# Fitting a minibinder to a Ligase-CoA domain

The target is a Ligase-CoA domain-containing protein from Alphaproteobacteria, and the sequence used here may be just one domain of it. The binding site takes in a helical stretch near its N-terminus, the loop that follows, and a helix near its C-terminus. All the structures here are computed, and every rise or fall in binding is a prediction that no experiment has checked.

Target sequence: MRARSLRDLHLAAKGLGFFPKGFGKRALILSNSGGPGVLAADEATLGGLDLVDLPAALAARLKADLPPEASVRNPLDLLADAREDRFGLSLEAALDHADAFDVILMIHVVPFMVDATPVIERLSALAKTAKRPLLHSMMGTLEHGRAWFDAMEAAQVPMFSNIEDMARTASLLARCYQIAQKD

Starting binder, with 66 residues in three helices: SDFFRSNKWSEKDVEEFMENLKAIAEYIEEDYDDDDDDDDLEEARELAEYLLDEAEEFREELRERR

A model of the two together, with the target as the first chain:
Amino acid sequence: MRARSLRDLHLAAKGLGFFPKGFGKRALILSNSGGPGVLAADEATLGGLDLVDLPAALAARLKADLPPEASVRNPLDLLADAREDRFGLSLEAALDHADAFDVILMIHVVPFMVDATPVIERLSALAKTAKRPLLHSMMGTLEHGRAWFDAMEAAQVPMFSNIEDMARTASLLARCYQIAQKD
Amino acid sequence: SDFFRSNKWSEKDVEEFMENLKAIAEYIEEDYDDDDDDDDLEEARELAEYLLDEAEEFREELRERR
Repeated sequence: MRARSLRDLHLAAKGLGFFPKGFGKRALILSNSGGPGVLAADEATLGGLDLVDLPAALAARLKADLPPEASVRNPLDLLADAREDRFGLSLEAALDHADAFDVILMIHVVPFMVDATPVIERLSALAKTAKRPLLHSMMGTLEHGRAWFDAMEAAQVPMFSNIEDMARTASLLARCYQIAQKD
Repeated sequence: SDFFRSNKWSEKDVEEFMENLKAIAEYIEEDYDDDDDDDDLEEARELAEYLLDEAEEFREELRERR
């Protein structure tokens, strides 16, 4: 197991490399998988992030557009079969309500034999004009994982291969922001 | 140095990176138990110092281009 203080510094340096100012603590978790979403929520809360409730207008919009089985809460659960349209409409809706959040944490568990390229293309396109930091954890069978990670990071979205590192990075950057505010 | 060249950072971005990296490195040190792993804490300090030196070098390069 890697030592905690060195790992935290690596994560903070990576995060600050994308977002040198840090960001505030109000976080939205957007996931296609319930278990990973709950894990991210637990890690984020332990790290001091605030999983704020969805604004009523955002929740109503998502309920109208998502399957009835989807969980329209924070964490948002898009269901395992979510594709680029569902990921895209959900992230676009969240970004249209950007005043409610300081950061958006995205989780994509890729099913076996599924090409995630269209999801990556849609998310990276939205990221290029996003008014909030986006972090992204991508797991599963990642046939073209290097290319997918490179594409997202080129759009200024730091990529992670697990939930814990993403959540810890966001928590550390929110800590940076809090420290700077108290001066 | 190659880390910062791939980012289109202004001098202000570099300064914010440096200030925040210093602050978070201090936070990490204060948050960790001294009797856990002194070698890990030392490696973290060395990494932070390395990254701050690289950022300062890059900031100086940006100033020379002005």

On the target, L6, L9, A12, A13, L16, L172 and C176 offer a largely nonpolar surface. R4, S5, D8, R168 and R175 add polar and charged groups, while G17, P20 and K21 lie toward the far end of the site. The binder's helix 2 runs along this surface, helix 3 sits by the target's L6 and L9, and helix 1 approaches its G17.

Each trial makes one or more replacements in the best design so far and is compared with that design.

## The faces of helices 2 and 3

What does N20F do in the middle of the binder's helix 2? Predicted affinity is much lower, and the starting design stays. N20 rests against the target's L16 and C176 and forms a hydrogen bond to the backbone of its P20. Phenylalanine is bulkier and has no side-chain group to make that bond. The variant cannot be placed on the target reliably, so lost bonding and crowding are both possible causes.

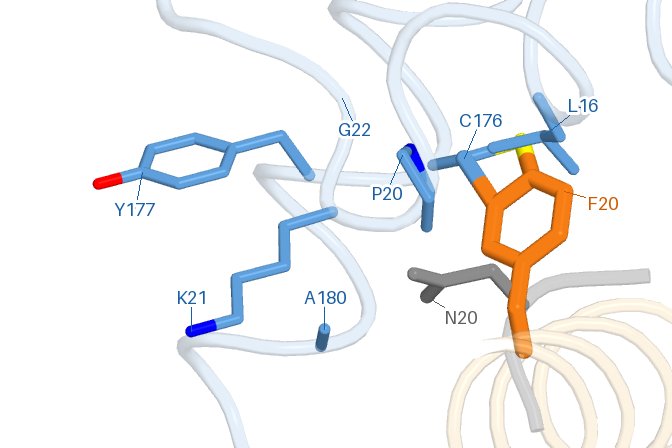
N20F near the target's L16, P20 and C176, with the old side chain in gray, the new one in orange and target residues in blue. These views use one predicted model apiece and draw its polar contacts as dashes; the discussion ignores those that don't recur across predictions.

How does helix 3 respond to A48F? The replacement gives lower predicted affinity and is dropped. The binder's A48 sits against the target's L9, whereas the much larger F48 only grazes it. The binder's E43 also loses contact with the target's L6. A plausible reading is that the ring does not fit where the methyl group did and disturbs the seating of the helix.

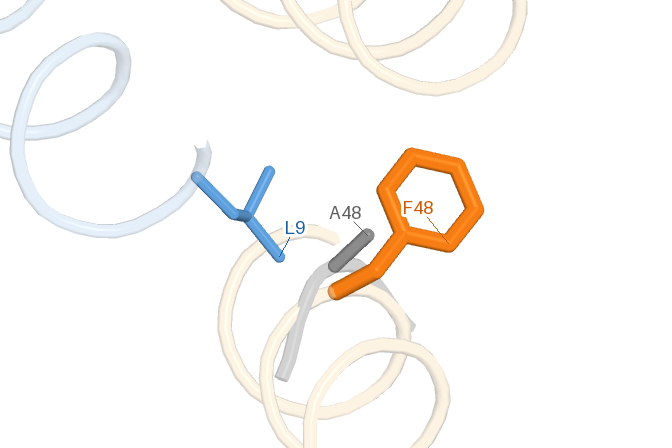
A48F beside the target's L9.

What happens with D40A, earlier in the same helix? Predicted affinity is about the same, so the starting design remains. The binder's D40 contacts the target's A3 and S5, with hydrogen bonds to S5 and to the backbone of S5 and L6. Alanine gives up those bonds and only brushes these residues. Meanwhile, the binder's D36 picks up a bond to the S5 backbone, and its A44 shifts from the target's S5 to L6. A neighboring acid may be covering for the missing one.

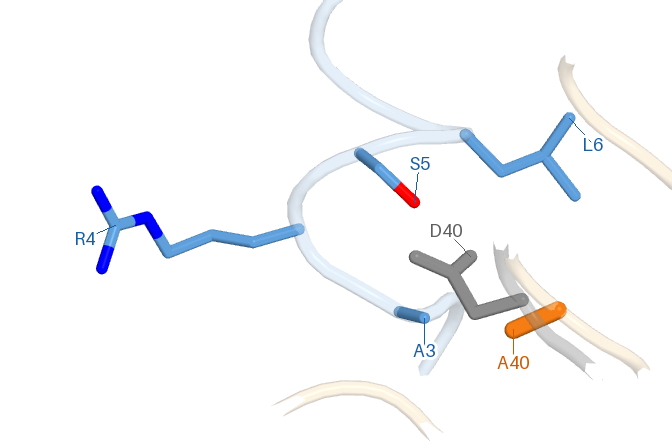
D40A next to the target's A3, R4, S5 and L6.

Back on helix 2, what is the effect of L21G? Predicted affinity is far lower, and the binder keeps its leucine. L21 lies against the target's A13 and L16, a natural match of nonpolar groups, and with glycine no dependable bound structure emerges. Glycine both removes the side chain and makes a helix less stable, so the damage could lie in the interface, the binder's fold, or both.

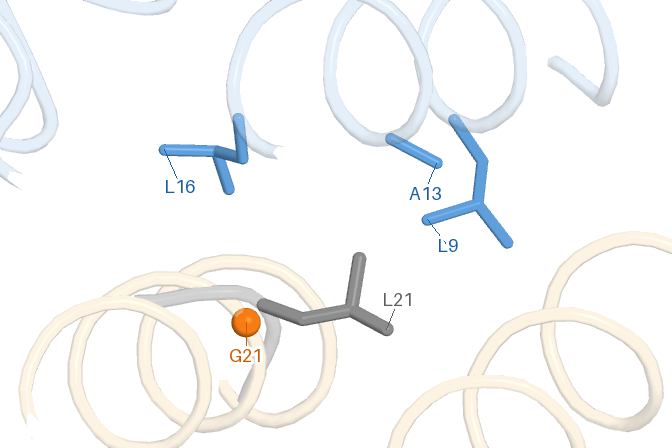
L21G facing the target's L9, A13 and L16.

## Along the target's N-terminal stretch

What comes of combining D31E, D37S and L47F? Predicted affinity is higher, and all three are carried forward in a new best design so far. The binder's D31 forms a salt bridge with the target's R4. The longer E31 pairs with R168 instead, though it also comes near the like-charged D8. In the binder's loop, D37 only skims the target's A3, and S37 has no lasting contact. F47 meets the same target residues as L47, namely L6, L9 and H10, but with a broad aromatic ring.

Elsewhere, the binder's I28 gains contact with the target's L172, Y32 settles against D8, and D36 bonds to the S5 backbone. Fuller nonpolar coverage and the new salt bridge are both plausible contributors, but no replacement can be credited alone.

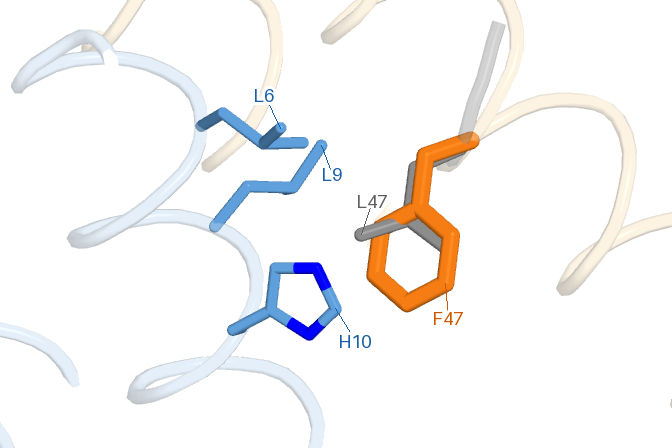
L47F against the target's L6, L9 and H10.

How does the design fare with F3M, E16R and L21K? The set has much lower predicted affinity and is discarded. Beforehand, the binder's F3 touches the target's G17, E16 lies along P20 and K21, and L21 meets L16. The variant has no trustworthy placement from which to read new contacts. L21K is a reasonable suspect, since it brings a charge to a nonpolar spot that also fares poorly with glycine. E16R puts a positive charge near the target's K21, however, and the effects cannot be separated.

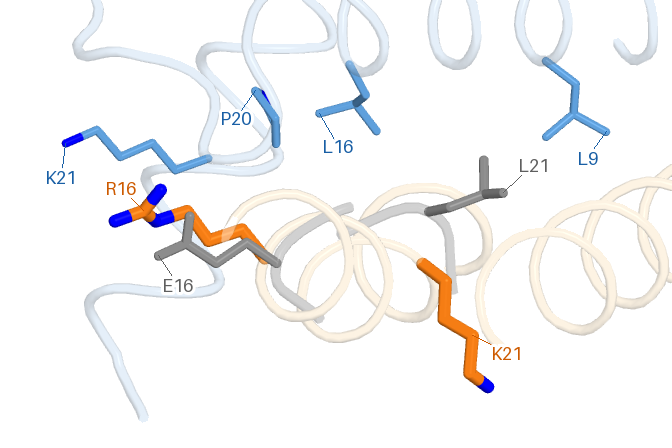
E16R and L21K with the target's L9, L16, P20 and K21.

Does I28L make a difference? There is little change in predicted affinity, and isoleucine stays. The binder's I28 touches the target's S5, D8, L9 and L172, while leucine keeps only D8 and L9. The binder's A48 also slips away from L9. The two side chains are equal in size and similarly nonpolar, which may matter more here than their exact branching.

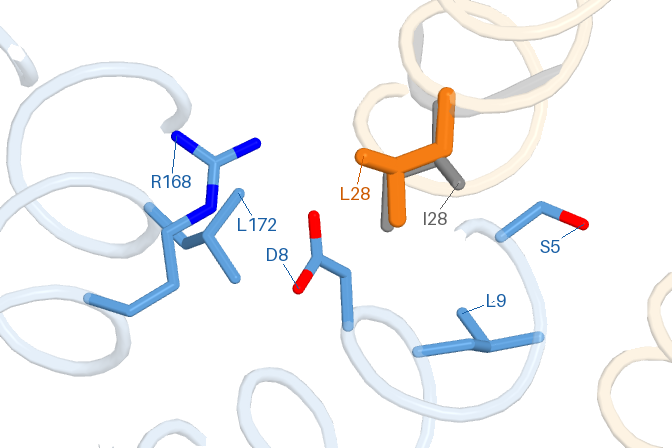
I28L among the target's S5, D8, L9, R168 and L172.

What about E16Q, Y32V and A44S together? Predicted affinity holds roughly level, and none is adopted. The binder's Q16 lies along the target's P20 and K21 just as E16 does. V32 keeps the tyrosine's contacts with the target's R4 and S5 but loses D8, including the hydrogen bond. S44 retains the target's S5 and lets go of L6. The binder's E31 gains a salt bridge to R4, while its A48 loses L9. Either the lost contacts are modest contributors or the gain offsets them.

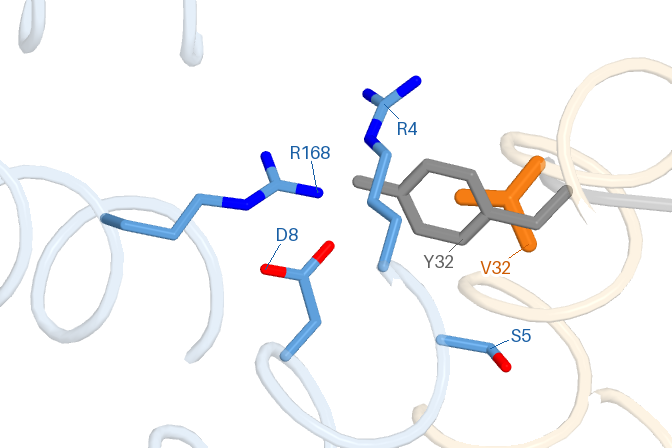
Y32V near the target's R4, S5, D8 and R168.

Where does D40H leave the design? Its predicted affinity is essentially unchanged, so the aspartate is retained. In the best design so far, the binder's D40 simply rests against the target's A3, and histidine does the same. The binder's D36 loses its hydrogen bonds to the target's S5, and A44 also loses contact with S5, at no evident net cost. Together with the alanine result, this suggests that position 40 does not need a negative charge.

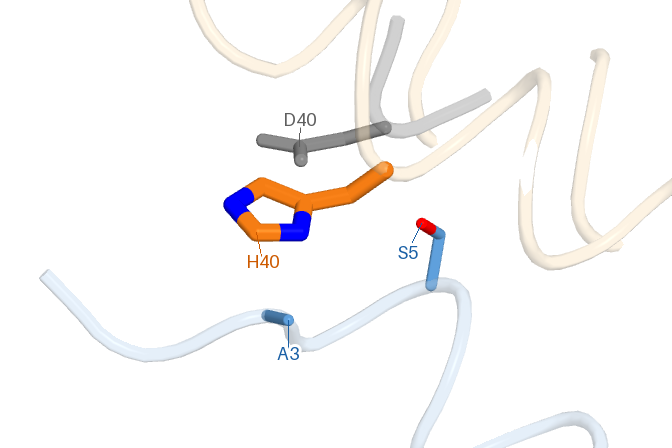
D40H beside the target's A3 and S5.

## Where helix 2 spans the target's helices

What follows from F3L, N20D and I24P? Predicted affinity is far lower, the variant finds no reliable position on the target, and all three are left behind. The binder's F3 ordinarily meets the target's G17, N20 bonds to the backbone of P20, and I24 nestles among A12, L172, R175 and C176. Proline lacks the backbone hydrogen a helix uses for bonding and could kink helix 2. Aspartate, unlike asparagine, normally cannot donate a side-chain hydrogen bond. Either could explain the outcome, and F3L cannot be judged separately.

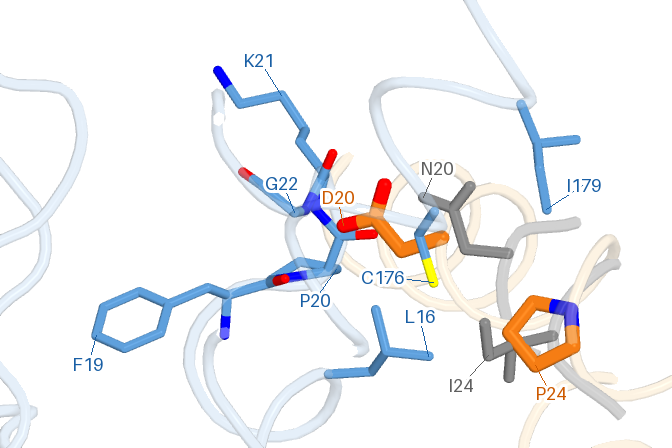
I24P and N20D, laid onto the earlier design's pose, near the target's L16, P20, C176 and I179.

How do E16R, I24F and L41D play out? Together they give much lower predicted affinity and are not kept. The binder's R16 still lies along the target's P20 and K21. F24 keeps the target's A12, L172 and C176, loses R175, and extends to D8 and L9. D41 forms a hydrogen bond with the target's S5, which L41 hardly reaches, and the binder's Y27 gains I179.

Other contacts along helix 2 disappear: N20 leaves the target's C176, L21 leaves L16, and I28 leaves D8. The large ring may be propping its neighbors away from the surface. The new charges could also be responsible, with R16 near a target lysine and D41 replacing a leucine that may support the binder's fold.

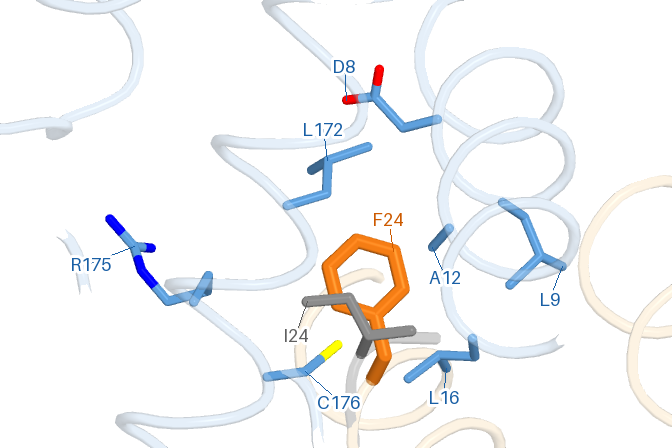
I24F amid the target's D8, L9, A12, L16, L172, R175 and C176.

## Around the target's S5

What does D36E do in the loop between the binder's helices 2 and 3? Predicted affinity is higher, making this the new best design so far. D36 forms hydrogen bonds to S5 and to the backbone of R4 and S5 on the target. E36 keeps them all and also lies against S5. An acid suits the start of a helix, where backbone NH groups lack their usual partners. The extra methylene of glutamate probably lets it reach them with a snugger fit.

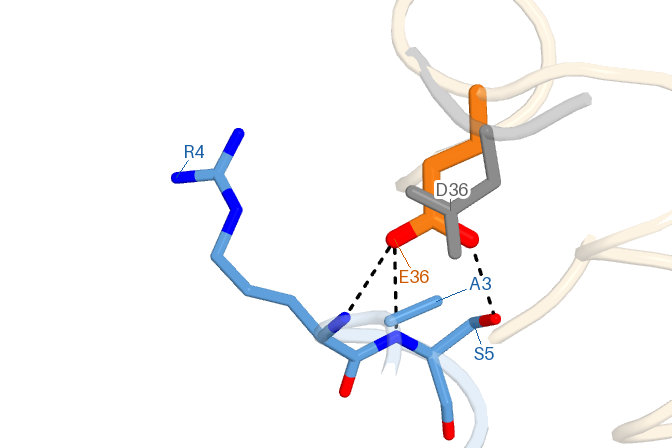
D36E at the target's A3, R4 and S5.

With E36 in place, what does I28L do? Predicted affinity again shows no clear shift, and I28 remains. As before, the binder's leucine holds on to the target's D8 and L9 while giving up S5 and L172. The same result in two backgrounds strengthens the inference that either shape serves here.

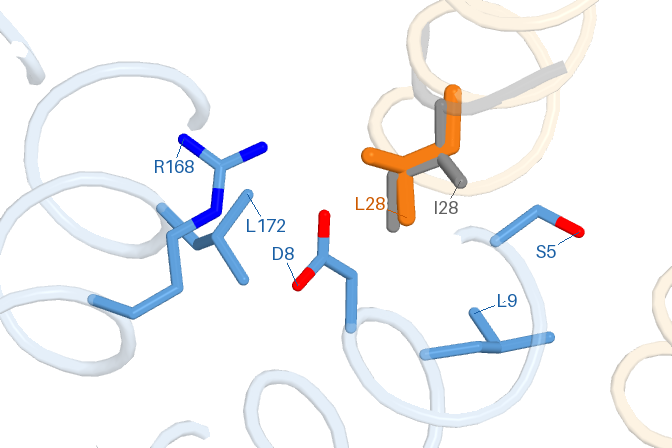
I28L with the target's S5, D8, L9, R168 and L172.

## The rim of the site

What is the result of W9F, A23I and D40A? The combination leaves predicted affinity about where it was and is set aside. The binder's W9 covers the target's L16, G17 and P20, and the smaller F9 keeps only G17 and P20. A23 scarcely reaches the target's I179, whereas I23 fits against C176, I179 and A180. A40 has only glancing contact with the target's A3, where D40 rests, and with S5. The binder's Y27 gains I179, and its I24 loses R175. Gains and losses could be cancelling, or each could be small.

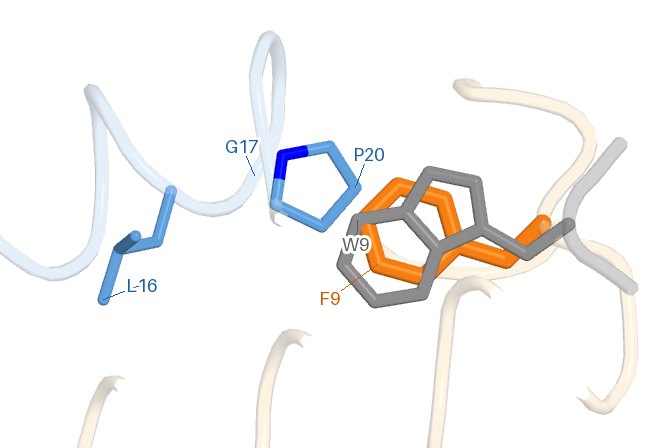
W9F over the target's L16, G17 and P20.

And what does A23I do alone? Predicted affinity is much the same, so alanine stays. The binder's I23 again reaches the target's C176, I179 and A180, with Y27 gaining I179 and I24 losing R175. Touching more of the target brings no predicted benefit here, perhaps because it comes at a neighbor's expense. This also suggests that A23I is not masking a large penalty from W9F and D40A in the previous trial.

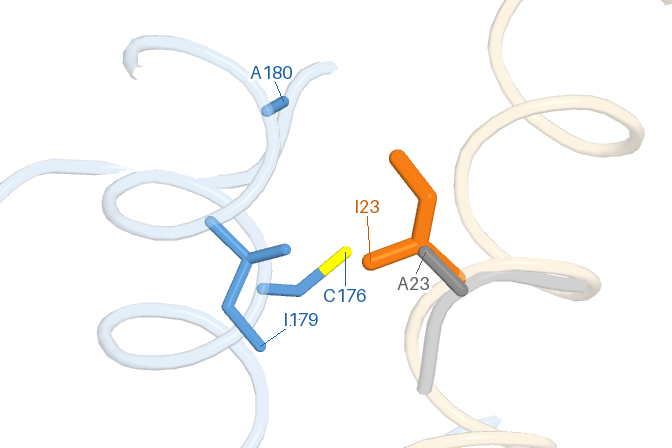
A23I alongside the target's C176, I179 and A180.

How does the binder take N7L, I28V and D35S? There is no appreciable change in predicted affinity, and the best design so far stands. The binder's N7 forms a hydrogen bond to the backbone of the target's G17, which L7 merely brushes. The shorter V28 keeps the target's S5 and D8 but loses L9 and L172. Neither D35 nor S35 has a persistent target contact. The binder's F3 and F17 both lose G17 and its I24 loses R175, while Y27 gains L172. The contacts do not explain why so much loss has so little effect.

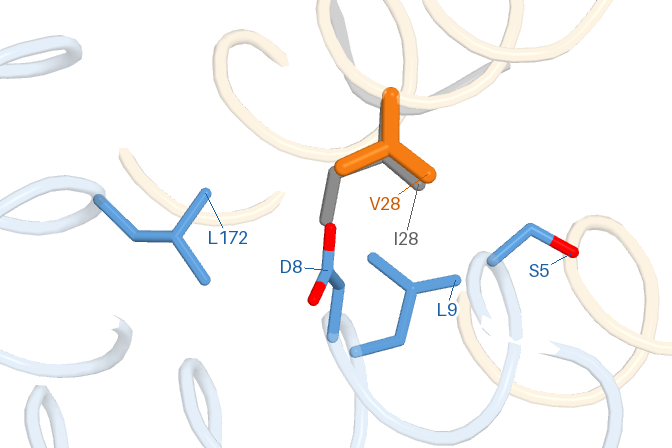
I28V near the target's S5, D8, L9 and L172.

What changes with F3Y, D13E and E16N? Predicted affinity is about equal, and these replacements are not carried forward. The binder's F3 touches the target's G17, while Y3 moves to A13 and K14. E13 has only slight contact with the target's P20, against which D13 rests. N16 stays beside the target's P20 and K21, like the glutamate it replaces. This end of the interface appears to accept several arrangements.

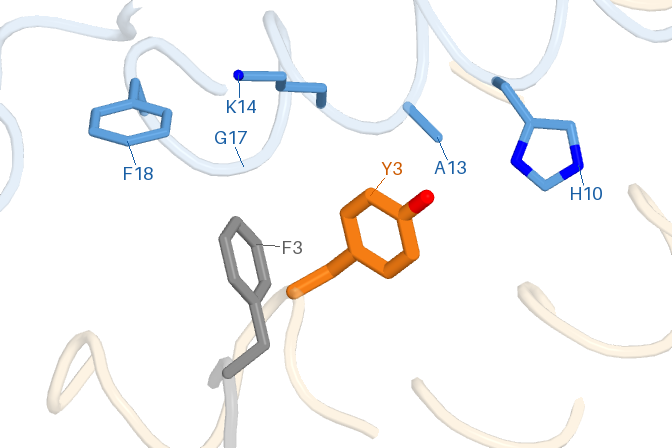
F3Y with the target's H10, A13, K14, G17 and F18.

## The whole interface

The best design overall carries D31E, D36E, D37S and L47F. Its predicted affinity is higher than that of the starting design, and its interface is modelled with confidence.

Final sequence: SDFFRSNKWSEKDVEEFMENLKAIAEYIEEEYDDDESDDDLEEAREFAEYLLDEAEEFREELRERR

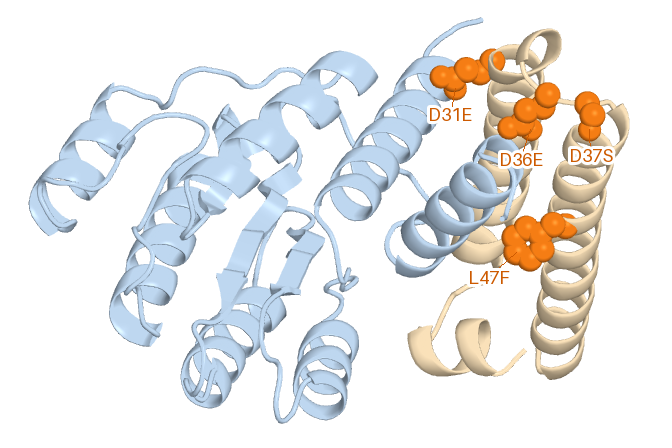
The final complex, with the target in pale blue, the binder in pale orange and the side chains that differ from the start as orange spheres.

The predictions favor an unbroken helix 2 with closely fitting side chains. The binder's N20 supplies a small polar group that bonds to the target's P20 backbone, and L21 supplies a nonpolar one against L16. I24 sits between the target's A12 and its C-terminal helix, though the evidence for isoleucine comes only from combined replacements. Position 28 accepts isoleucine or leucine, as well as valine in the combination tried.

Near the target's N-terminus, the predictions favor glutamate at binder position 36, bonded to the R4 and S5 backbone, and a small alanine at 48 against L9. They also favor the combination of F47 over the target's L6, L9 and H10, E31 near its R168, and S37 in the loop. Binder positions 23 and 40 look flexible, and added bulk at 23 brings no predicted gain.

The clearest things to avoid, according to the predictions, are phenylalanine at 20 or 48 and glycine at 21. Lysine at 21, aspartate at 20, and proline or phenylalanine at 24 are also suspect, although each was tried only alongside other replacements.